The target was a plasmid stabilization protein from Cytophagales.

Target sequence: MKIQSHGSFERDLKKLPDAVLDEIEKIYVAIEEAQSLNDLTYSVRKMEGNKKLKAFRLRLGENSDYRIGFYLEGDTVVLSRILNRKDIYKKFPPKK

Starting nanobody, numbered sequentially along the chain: QVQLVESGGGSVQAGGSLRLSCAASGSISSLRTMGWFRQAPGKEREGVAALLKRFRLPYYADSVKGRFTVSLDNAKNTVYLQMNSLKPEDTALYYCAAREKGSRGSGLSEGMDYWGQGTQVTVSA

In silico complex, binder last:
Amino acid sequence: MKIQSHGSFERDLKKLPDAVLDEIEKIYVAIEEAQSLNDLTYSVRKMEGNKKLKAFRLRLGENSDYRIGFYLEGDTVVLSRILNRKDIYKKFPPKK
Amino acid sequence: QVQLVESGGGSVQAGGSLRLSCAASGSISSLRTMGWFRQAPGKEREGVAALLKRFRLPYYADSVKGRFTVSLDNAKNTVYLQMNSLKPEDTALYYCAAREKGSRGSGLSEGMDYWGQGTQVTVSA
């Protein structure tokens, strides 16, 4: 699948520890190699509450406190936020 | 082991442009960050611009924002510094530097693991 990122995701990245950046690099490779979300070995959940907006949350690792919030647009994963568990629930998807 | 080779330094008049290149070789898959530092005579070495290699995410010193652009050519393992609207205060010895994955540091911190030899940039009034 293809990857794009929002400016918000890039700002979130700049705040992260190096160990978390290592995990995100692995996730980029996994997404690029995958044909669909089902090919990913990461825990992915669809965010409820907006049936028109295909928003998802990915857990970085088995016990990671970090989550990636993203959208799926055709064959493109659009990365929106990378936040801890507590903050991703509050901030993603963004309120209109 | 990573080797860094700079090129593209020179003399220009104020308002001019230069493009610096830094070719990386060796164990380049181990690198997190590539960037540019500079040292003017009588001053401490300072970070200019750096790039998170995989994400192509740049950091800039406030003094160069909007004038300088850092970029990466993955096929050549080469990082560039496009320097526009050059000022006499940009005169310095410019170093390419790189940081390995797992090292602590921010994008412009002095925590670099590898250094080039430097290339001189001189901007005349």

All structures and outcomes here were computed, and none was checked by experiment.

## Round 1

The binder received leucine in place of Phe55, methionine in place of Leu57 and asparagine in place of Gly102. In CDR2, Phe55 had packed against the target's Leu13, Ile24, Glu25 and Tyr28, and Leu57 against Glu10, Leu13 and Lys14. In CDR3, the backbone of Gly102 had hydrogen-bonded to target Asp18.

The combination was predicted to destabilize the complex, and the starting design remained the incumbent. No reliable pose emerged. Losing an aromatic ring from a largely hydrophobic patch may have contributed.

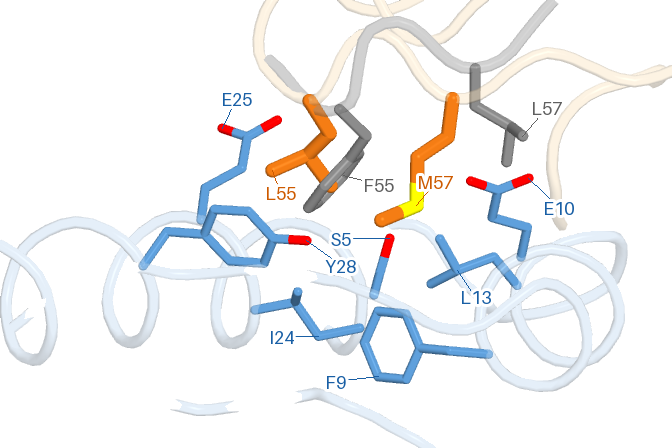
Leucine at 55 and methionine at 57 near target Leu13, Ile24 and Tyr28, with old side chains gray, new ones orange and target residues blue. In every panel, a dashed line is a polar contact in that particular model; the text follows the consensus of the predictions, so the two can differ.

## Round 2

Leucine went in place of the binder's Arg54, asparagine in place of Ser103 and glycine in place of Ser106. Arg54, in CDR2, had lain against target Glu25 and Tyr28 and formed a salt bridge with Glu32. In CDR3, Ser103 had only grazed target Asp18, and Ser106 had no consistent partner.

The variant was inferior by the score and was dropped. Its placement was uncertain, so contacts could not explain the loss.

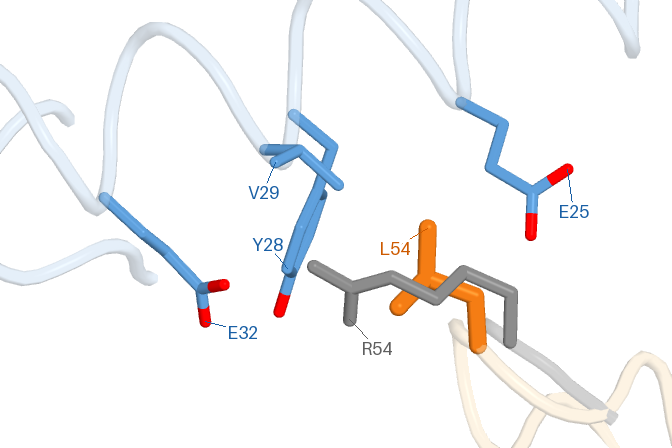
Leucine in place of Arg54, near target Glu25, Tyr28 and Glu32.

## Round 3

This round put tyrosine in place of the binder's Phe55, glycine in place of Leu57 and valine in place of Gly102. The first two had shared target Leu13, while Gly102 had bonded to Asp18.

The changes were predicted to destabilize the complex severely, and no dependable pose was found. Glycine removed the whole side chain that had covered target Glu10, Leu13 and Lys14, a plausible cost, though not one tested alone.

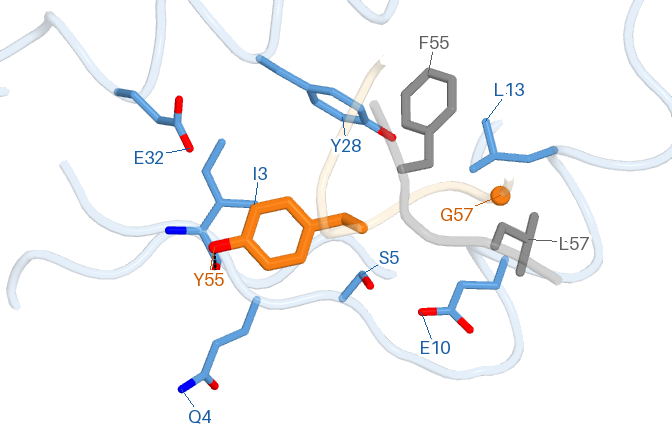
Tyrosine at 55 and glycine at 57, near target Glu10, Leu13 and Tyr28.

## Round 4

The binder took tyrosine in place of Arg32 and glutamate in place of Tyr59. Arg32, in CDR1, had formed salt bridges with target Asp18, Asp22 and Glu25, hydrogen-bonded to the Asp18 backbone and leaned on Leu21 and Asp22. Tyr59, in CDR2, had rested on target Lys14.

By the score, the pair was inferior to the incumbent. The model could not place it with confidence. Removing a positive charge from among three carboxylates was a likely cause.

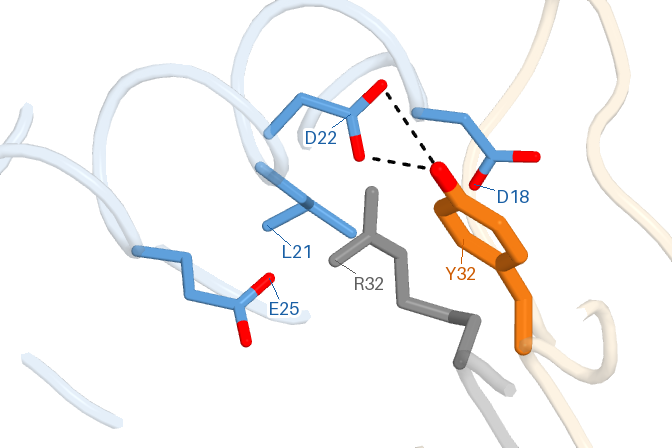
Tyrosine in place of Arg32, beside target Asp18, Leu21, Asp22 and Glu25.

## Round 5

The single change was phenylalanine in place of the binder's Arg54, which had packed against target Glu25 and Tyr28 and paired with Glu32.

It was predicted to stabilize the complex, and the variant became the incumbent. Phe54 kept both packing partners and gave up the salt bridge. A rigid, flat ring probably suited the surface at Tyr28 better than a flexible, charged chain.

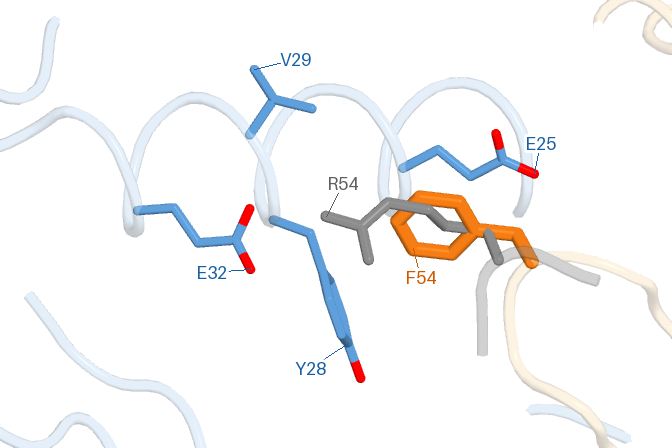
Phenylalanine in place of Arg54, with target Glu25, Tyr28 and Glu32.

## Round 6

Phenylalanine went in place of the binder's Arg32, methionine in place of Phe54 and isoleucine in place of Phe55. Arg32 had paired with the three target acids. Both rings had touched target Glu25 and Tyr28, with Phe55 also reaching Leu13, Leu21 and Ile24.

The result was far inferior by the score and had no trustworthy pose. Losing the charge and both CDR2 rings together may have removed too many anchors.

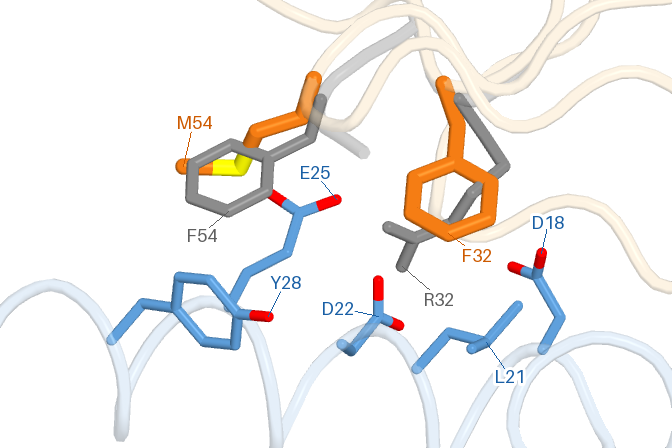
Phenylalanine at 32 and methionine at 54, laid onto the earlier pose near target Asp18, Asp22, Glu25 and Tyr28.

## Round 7

The binder received asparagine in place of Phe54, tyrosine in place of Leu57 and lysine in place of Glu100. Phe54 had packed on target Glu25 and Tyr28, and Leu57 on Glu10, Leu13 and Lys14. Glu100, in CDR3, had merely brushed target Asp18.

A large destabilization of the complex was predicted, with no settled pose. A small polar residue at 54 or extra bulk at 57 could have spoiled the CDR2 packing.

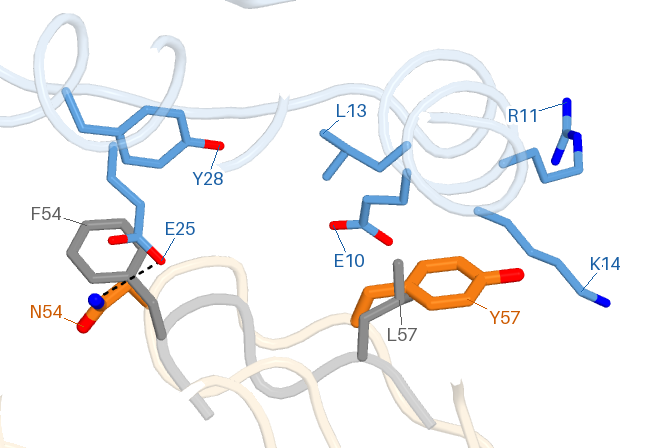
Asparagine at 54 and tyrosine at 57, near target Glu10, Leu13, Lys14 and Tyr28.

## Round 8

Asparagine was tried in place of the binder's Arg104, a CDR3 residue with no lasting target contact.

The score was essentially unchanged, and the incumbent stayed. Asn104 found no partner either, which probably explained the indifference.

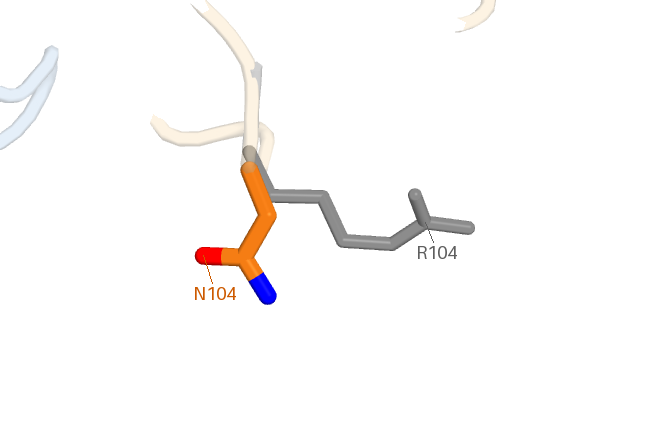
Asparagine in place of Arg104, with no target residue close enough to draw.

## Round 9

Isoleucine went in place of the binder's Phe54, which had lain on target Glu25 and Tyr28, and aspartate in place of Glu100, at the fringe of target Asp18.

The pair proved far inferior by the score, and its pose was unresolved. Since Glu100 had contributed little contact, suspicion fell on isoleucine, whose branched shape could not reproduce a ring's flat face.

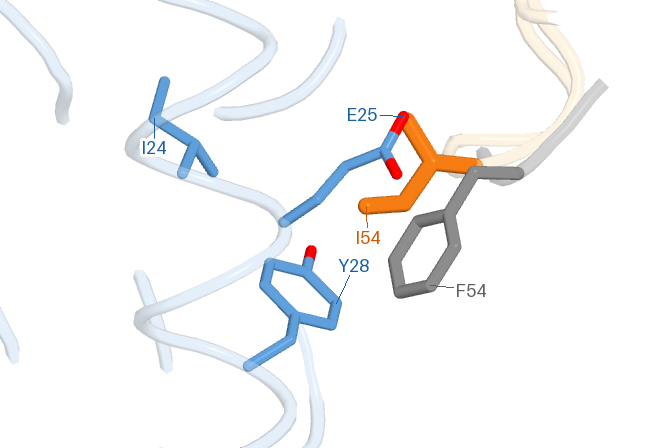
Isoleucine in place of Phe54, laid onto the earlier pose beside target Ile24, Glu25 and Tyr28.

## Round 10

Valine was put in place of the binder's Phe55, which had spanned target Leu13, Leu21, Ile24, Glu25 and Tyr28.

This change alone was predicted to destabilize the complex. Val55 reached only Tyr28, and the pose shifted, costing the binder its Arg32 salt bridge to target Glu25 and its Gly102 hydrogen bond to Asp18. A large side chain here apparently both filled the patch and held the other loops in register.

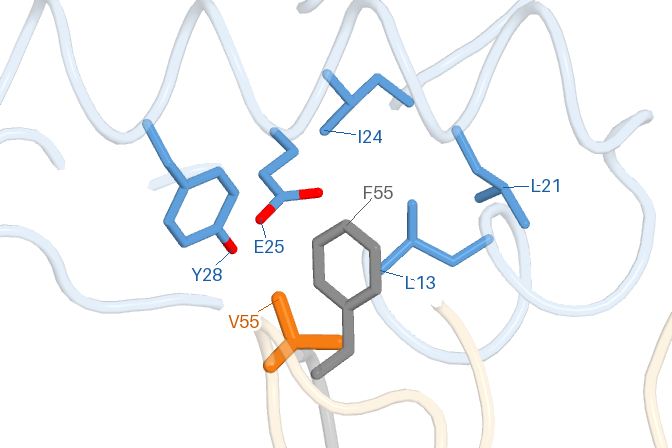
Valine in place of Phe55, facing target Leu13, Leu21, Ile24, Glu25 and Tyr28.

## Round 11

The binder's CDR3 took tyrosine in place of Gly102, whose backbone had bonded to target Asp18, and proline in place of Gly107, which had no regular contact.

The variant was superior by the score and took over as incumbent. Tyr102 packed along target Asp18, Leu21, Asp22 and Glu25 and hydrogen-bonded to Glu25. The binder's Arg32 gained packing on Glu25 but lost Asp18 and Leu21, and its Lys101 lost a salt bridge to Glu25. The ring's coverage of the helix probably outweighed those losses, although Pro107, still without contacts, might have helped by stiffening the loop.

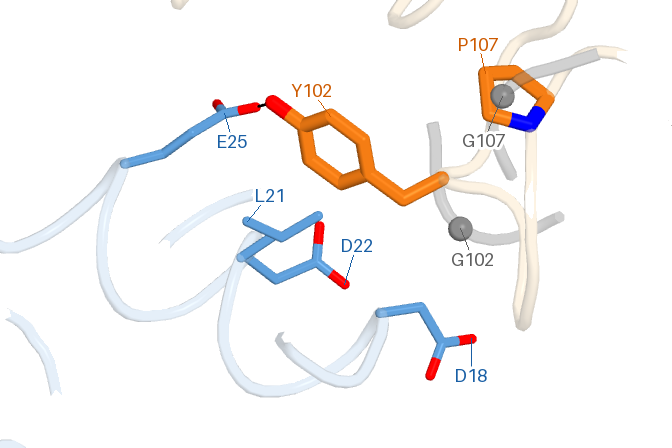
Tyrosine at 102 and proline at 107, with the old binder laid onto the new pose near target Asp18, Leu21, Asp22 and Glu25.

## Round 12

Asparagine went in place of the binder's Ser103, which had made only marginal contact with target Asp18.

The change was predicted to destabilize the complex and was not kept. Asn103 touched Asp18 just as faintly, so the contacts offered no explanation.

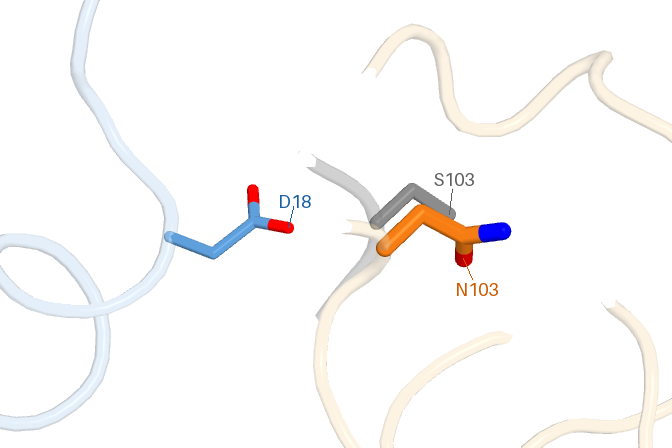
Asparagine in place of Ser103, beside target Asp18.

## Round 13

The changes were glutamate in place of the binder's Arg32, tyrosine in place of Phe55 and leucine in place of Tyr59. Arg32 had packed and paired with target Glu25, Phe55 had covered the patch from Leu13 to Tyr28, and Tyr59 had rested on Lys14.

By the score this variant was far inferior, and it lacked a credible pose. Repulsion between the new glutamate and the target's acidic helix was a likely contributor.

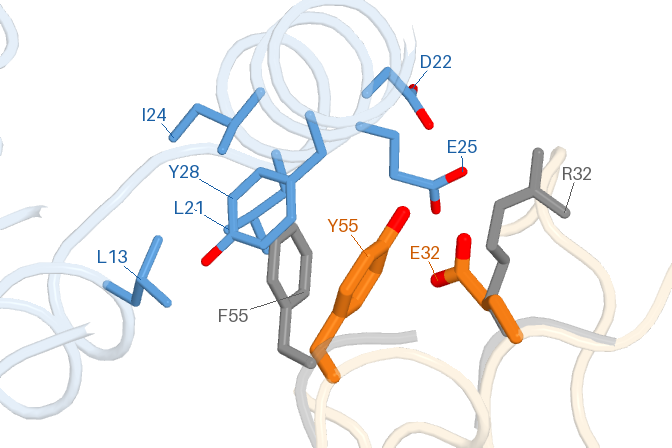
Glutamate at 32 and tyrosine at 55, laid onto the earlier pose near target Leu13, Asp22, Glu25 and Tyr28.

## Round 14

The binder received lysine in place of Arg32, arginine in place of Lys101 and asparagine in place of Arg104. Arg32 had packed and paired with target Glu25, Lys101 no longer had a stable contact, and Arg104 had skimmed target Asp18.

Together they were predicted to stabilize the complex, and all three were carried forward. Lys32 preserved the salt bridge, while Arg101 had no steady partner. Asn104 packed on target Asp18 and hydrogen-bonded to its backbone. That change had been neutral in round 8, so any benefit from it may have depended on the altered CDR3 around it.

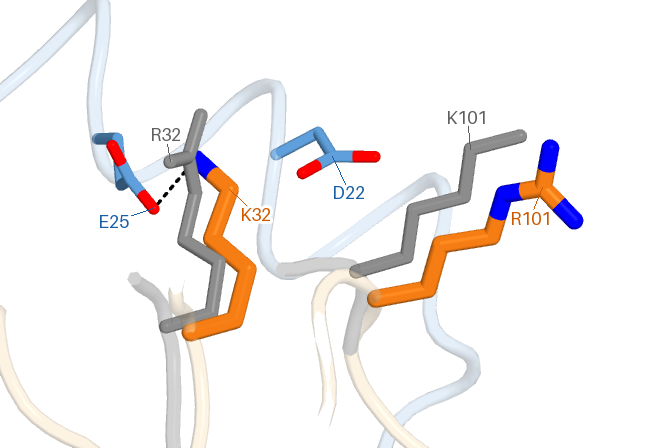
Lysine at 32 and arginine at 101, with target Asp22 and Glu25.

## Round 15

Valine was tried in place of the binder's Ile28, a CDR1 residue without persistent target contact.

The variant was level with the incumbent by the score and was not adopted. Val28 also stayed clear of the target, so one carbon fewer presumably mattered little.

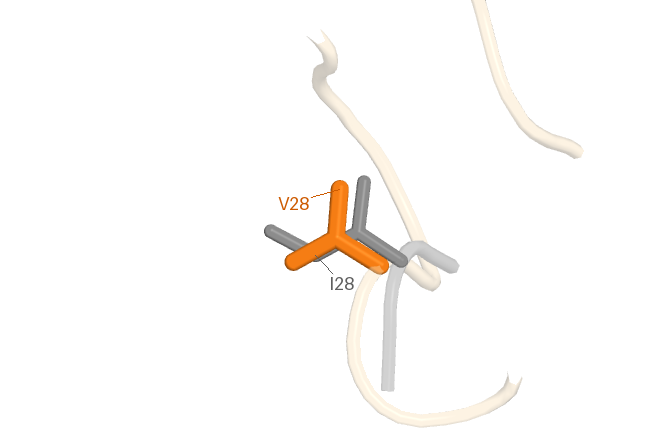
Valine in place of Ile28, with no target residue within drawing range.

## Round 16

Threonine went in place of the binder's Pro58, in CDR2, whose backbone had hydrogen-bonded to target Lys14.

Predicted stability stayed about the same, and proline was retained. Thr58 made the same bond, as might be expected of a main-chain contact.

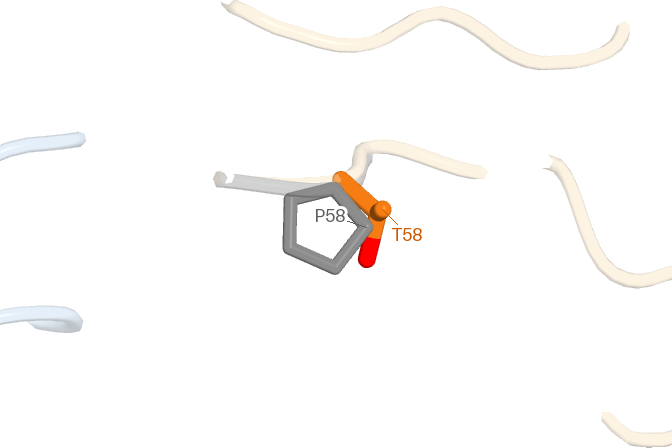
Threonine in place of Pro58, with no target residue near enough to show.

## Round 17

The binder took glutamate in place of Lys32, tyrosine in place of Phe54 and arginine in place of Tyr102. All three old residues had met target Glu25, through a salt bridge, packing and a hydrogen bond respectively. Phe54 had also touched Tyr28, and Tyr102 had lain along Asp18, Leu21 and Asp22.

The set was predicted to destabilize the complex greatly, leaving no convincing pose. Charge reversal at 32 was again a suspect, as was the loss of the ring at 102.

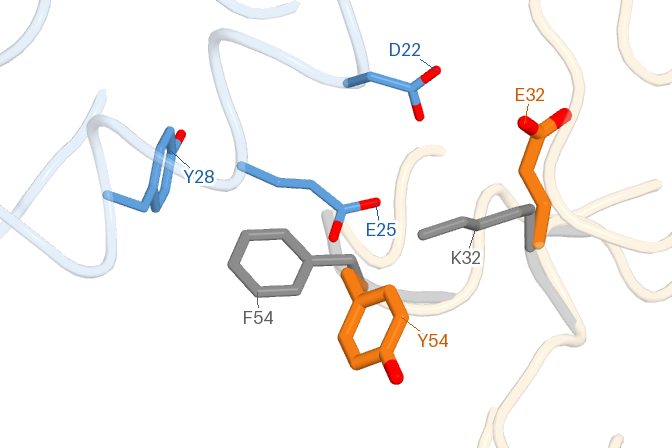
Glutamate at 32 and tyrosine at 54, laid onto the earlier pose near target Asp22, Glu25 and Tyr28.

## Round 18

Tyrosine went in place of the binder's Phe55, another tyrosine in place of Gly105, and glycine in place of Ser109. Phe55 had packed on target Leu13, Leu21, Ile24, Glu25 and Tyr28. In CDR3, Gly105 had scarcely reached target Leu16, and Ser109 had no steady partner.

The variant was superior by the score and became the incumbent. Tyr55 kept the packing and added hydrogen bonds to the target backbone at Leu21 and Glu25. Tyr105 packed on the target's Leu16 and Pro17 loop and bonded to the Lys15 backbone, while Gly109 made no lasting contact.

Elsewhere, the binder's Lys32 gained a salt bridge to target Asp22, and Ser103 a backbone bond to Asp18. Asn104 traded its bond to the Asp18 backbone for one to that of Leu13, and Tyr102 stopped packing on Asp18 and Asp22. The new tyrosines plausibly drove the gain, though neither was isolated. The losses in rounds 3 and 13, which also included Tyr55, probably came from the accompanying changes.

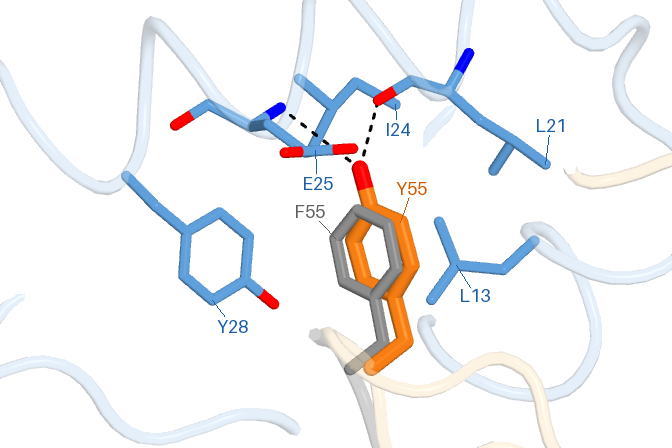
Tyrosine in place of Phe55, among target Leu13, Leu21, Ile24, Glu25 and Tyr28.

## The resulting design

The round 18 design was the best overall, far superior to the start by the score and with a confidently predicted interface. It carried the changes from rounds 5, 11, 14 and 18.

Final sequence: QVQLVESGGGSVQAGGSLRLSCAASGSISSLKTMGWFRQAPGKEREGVAALLKFYRLPYYADSVKGRFTVSLDNAKNTVYLQMNSLKPEDTALYYCAARERYSNYSPLGEGMDYWGQGTQVTVSA

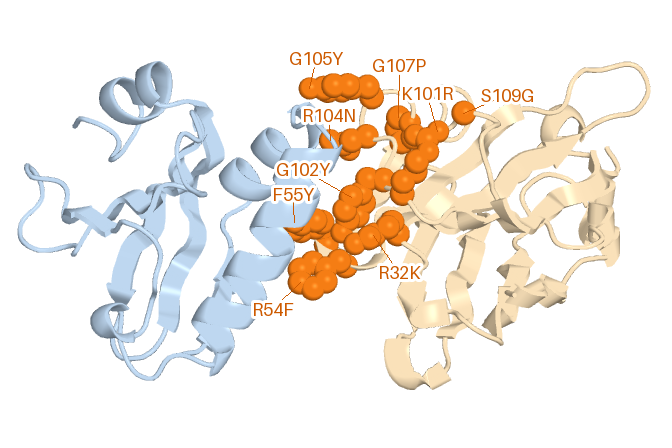
The final complex, with the target pale blue, the binder pale orange and side chains that differ from the start as orange spheres.

The predictions favored aromatic rings in CDR2: phenylalanine at binder position 54 against target Tyr28, and phenylalanine or tyrosine at 55 over Leu13, Leu21 and Ile24. Beside them, Leu57 and Tyr59 packed on target Lys14, and position 58 bonded to it through the backbone. At binder position 32, they favored lysine or arginine facing target Asp22 and Glu25.

In CDR3, the preferred design had tyrosine at 102 against target Leu21 and Glu25, and tyrosine at 105 against Leu16 and Pro17. The binder's backbone from 102 to 104 bonded to target Asp18, while Asn104 bonded to the target backbone at Leu13, Lys14 and Leu16.

On single-change evidence, the predictions disfavored valine at binder position 55 and asparagine at 103. Combined changes also argued, less directly, against acidic or aromatic residues at 32, aliphatic or small polar residues at 54, and replacing Leu57 or Tyr59.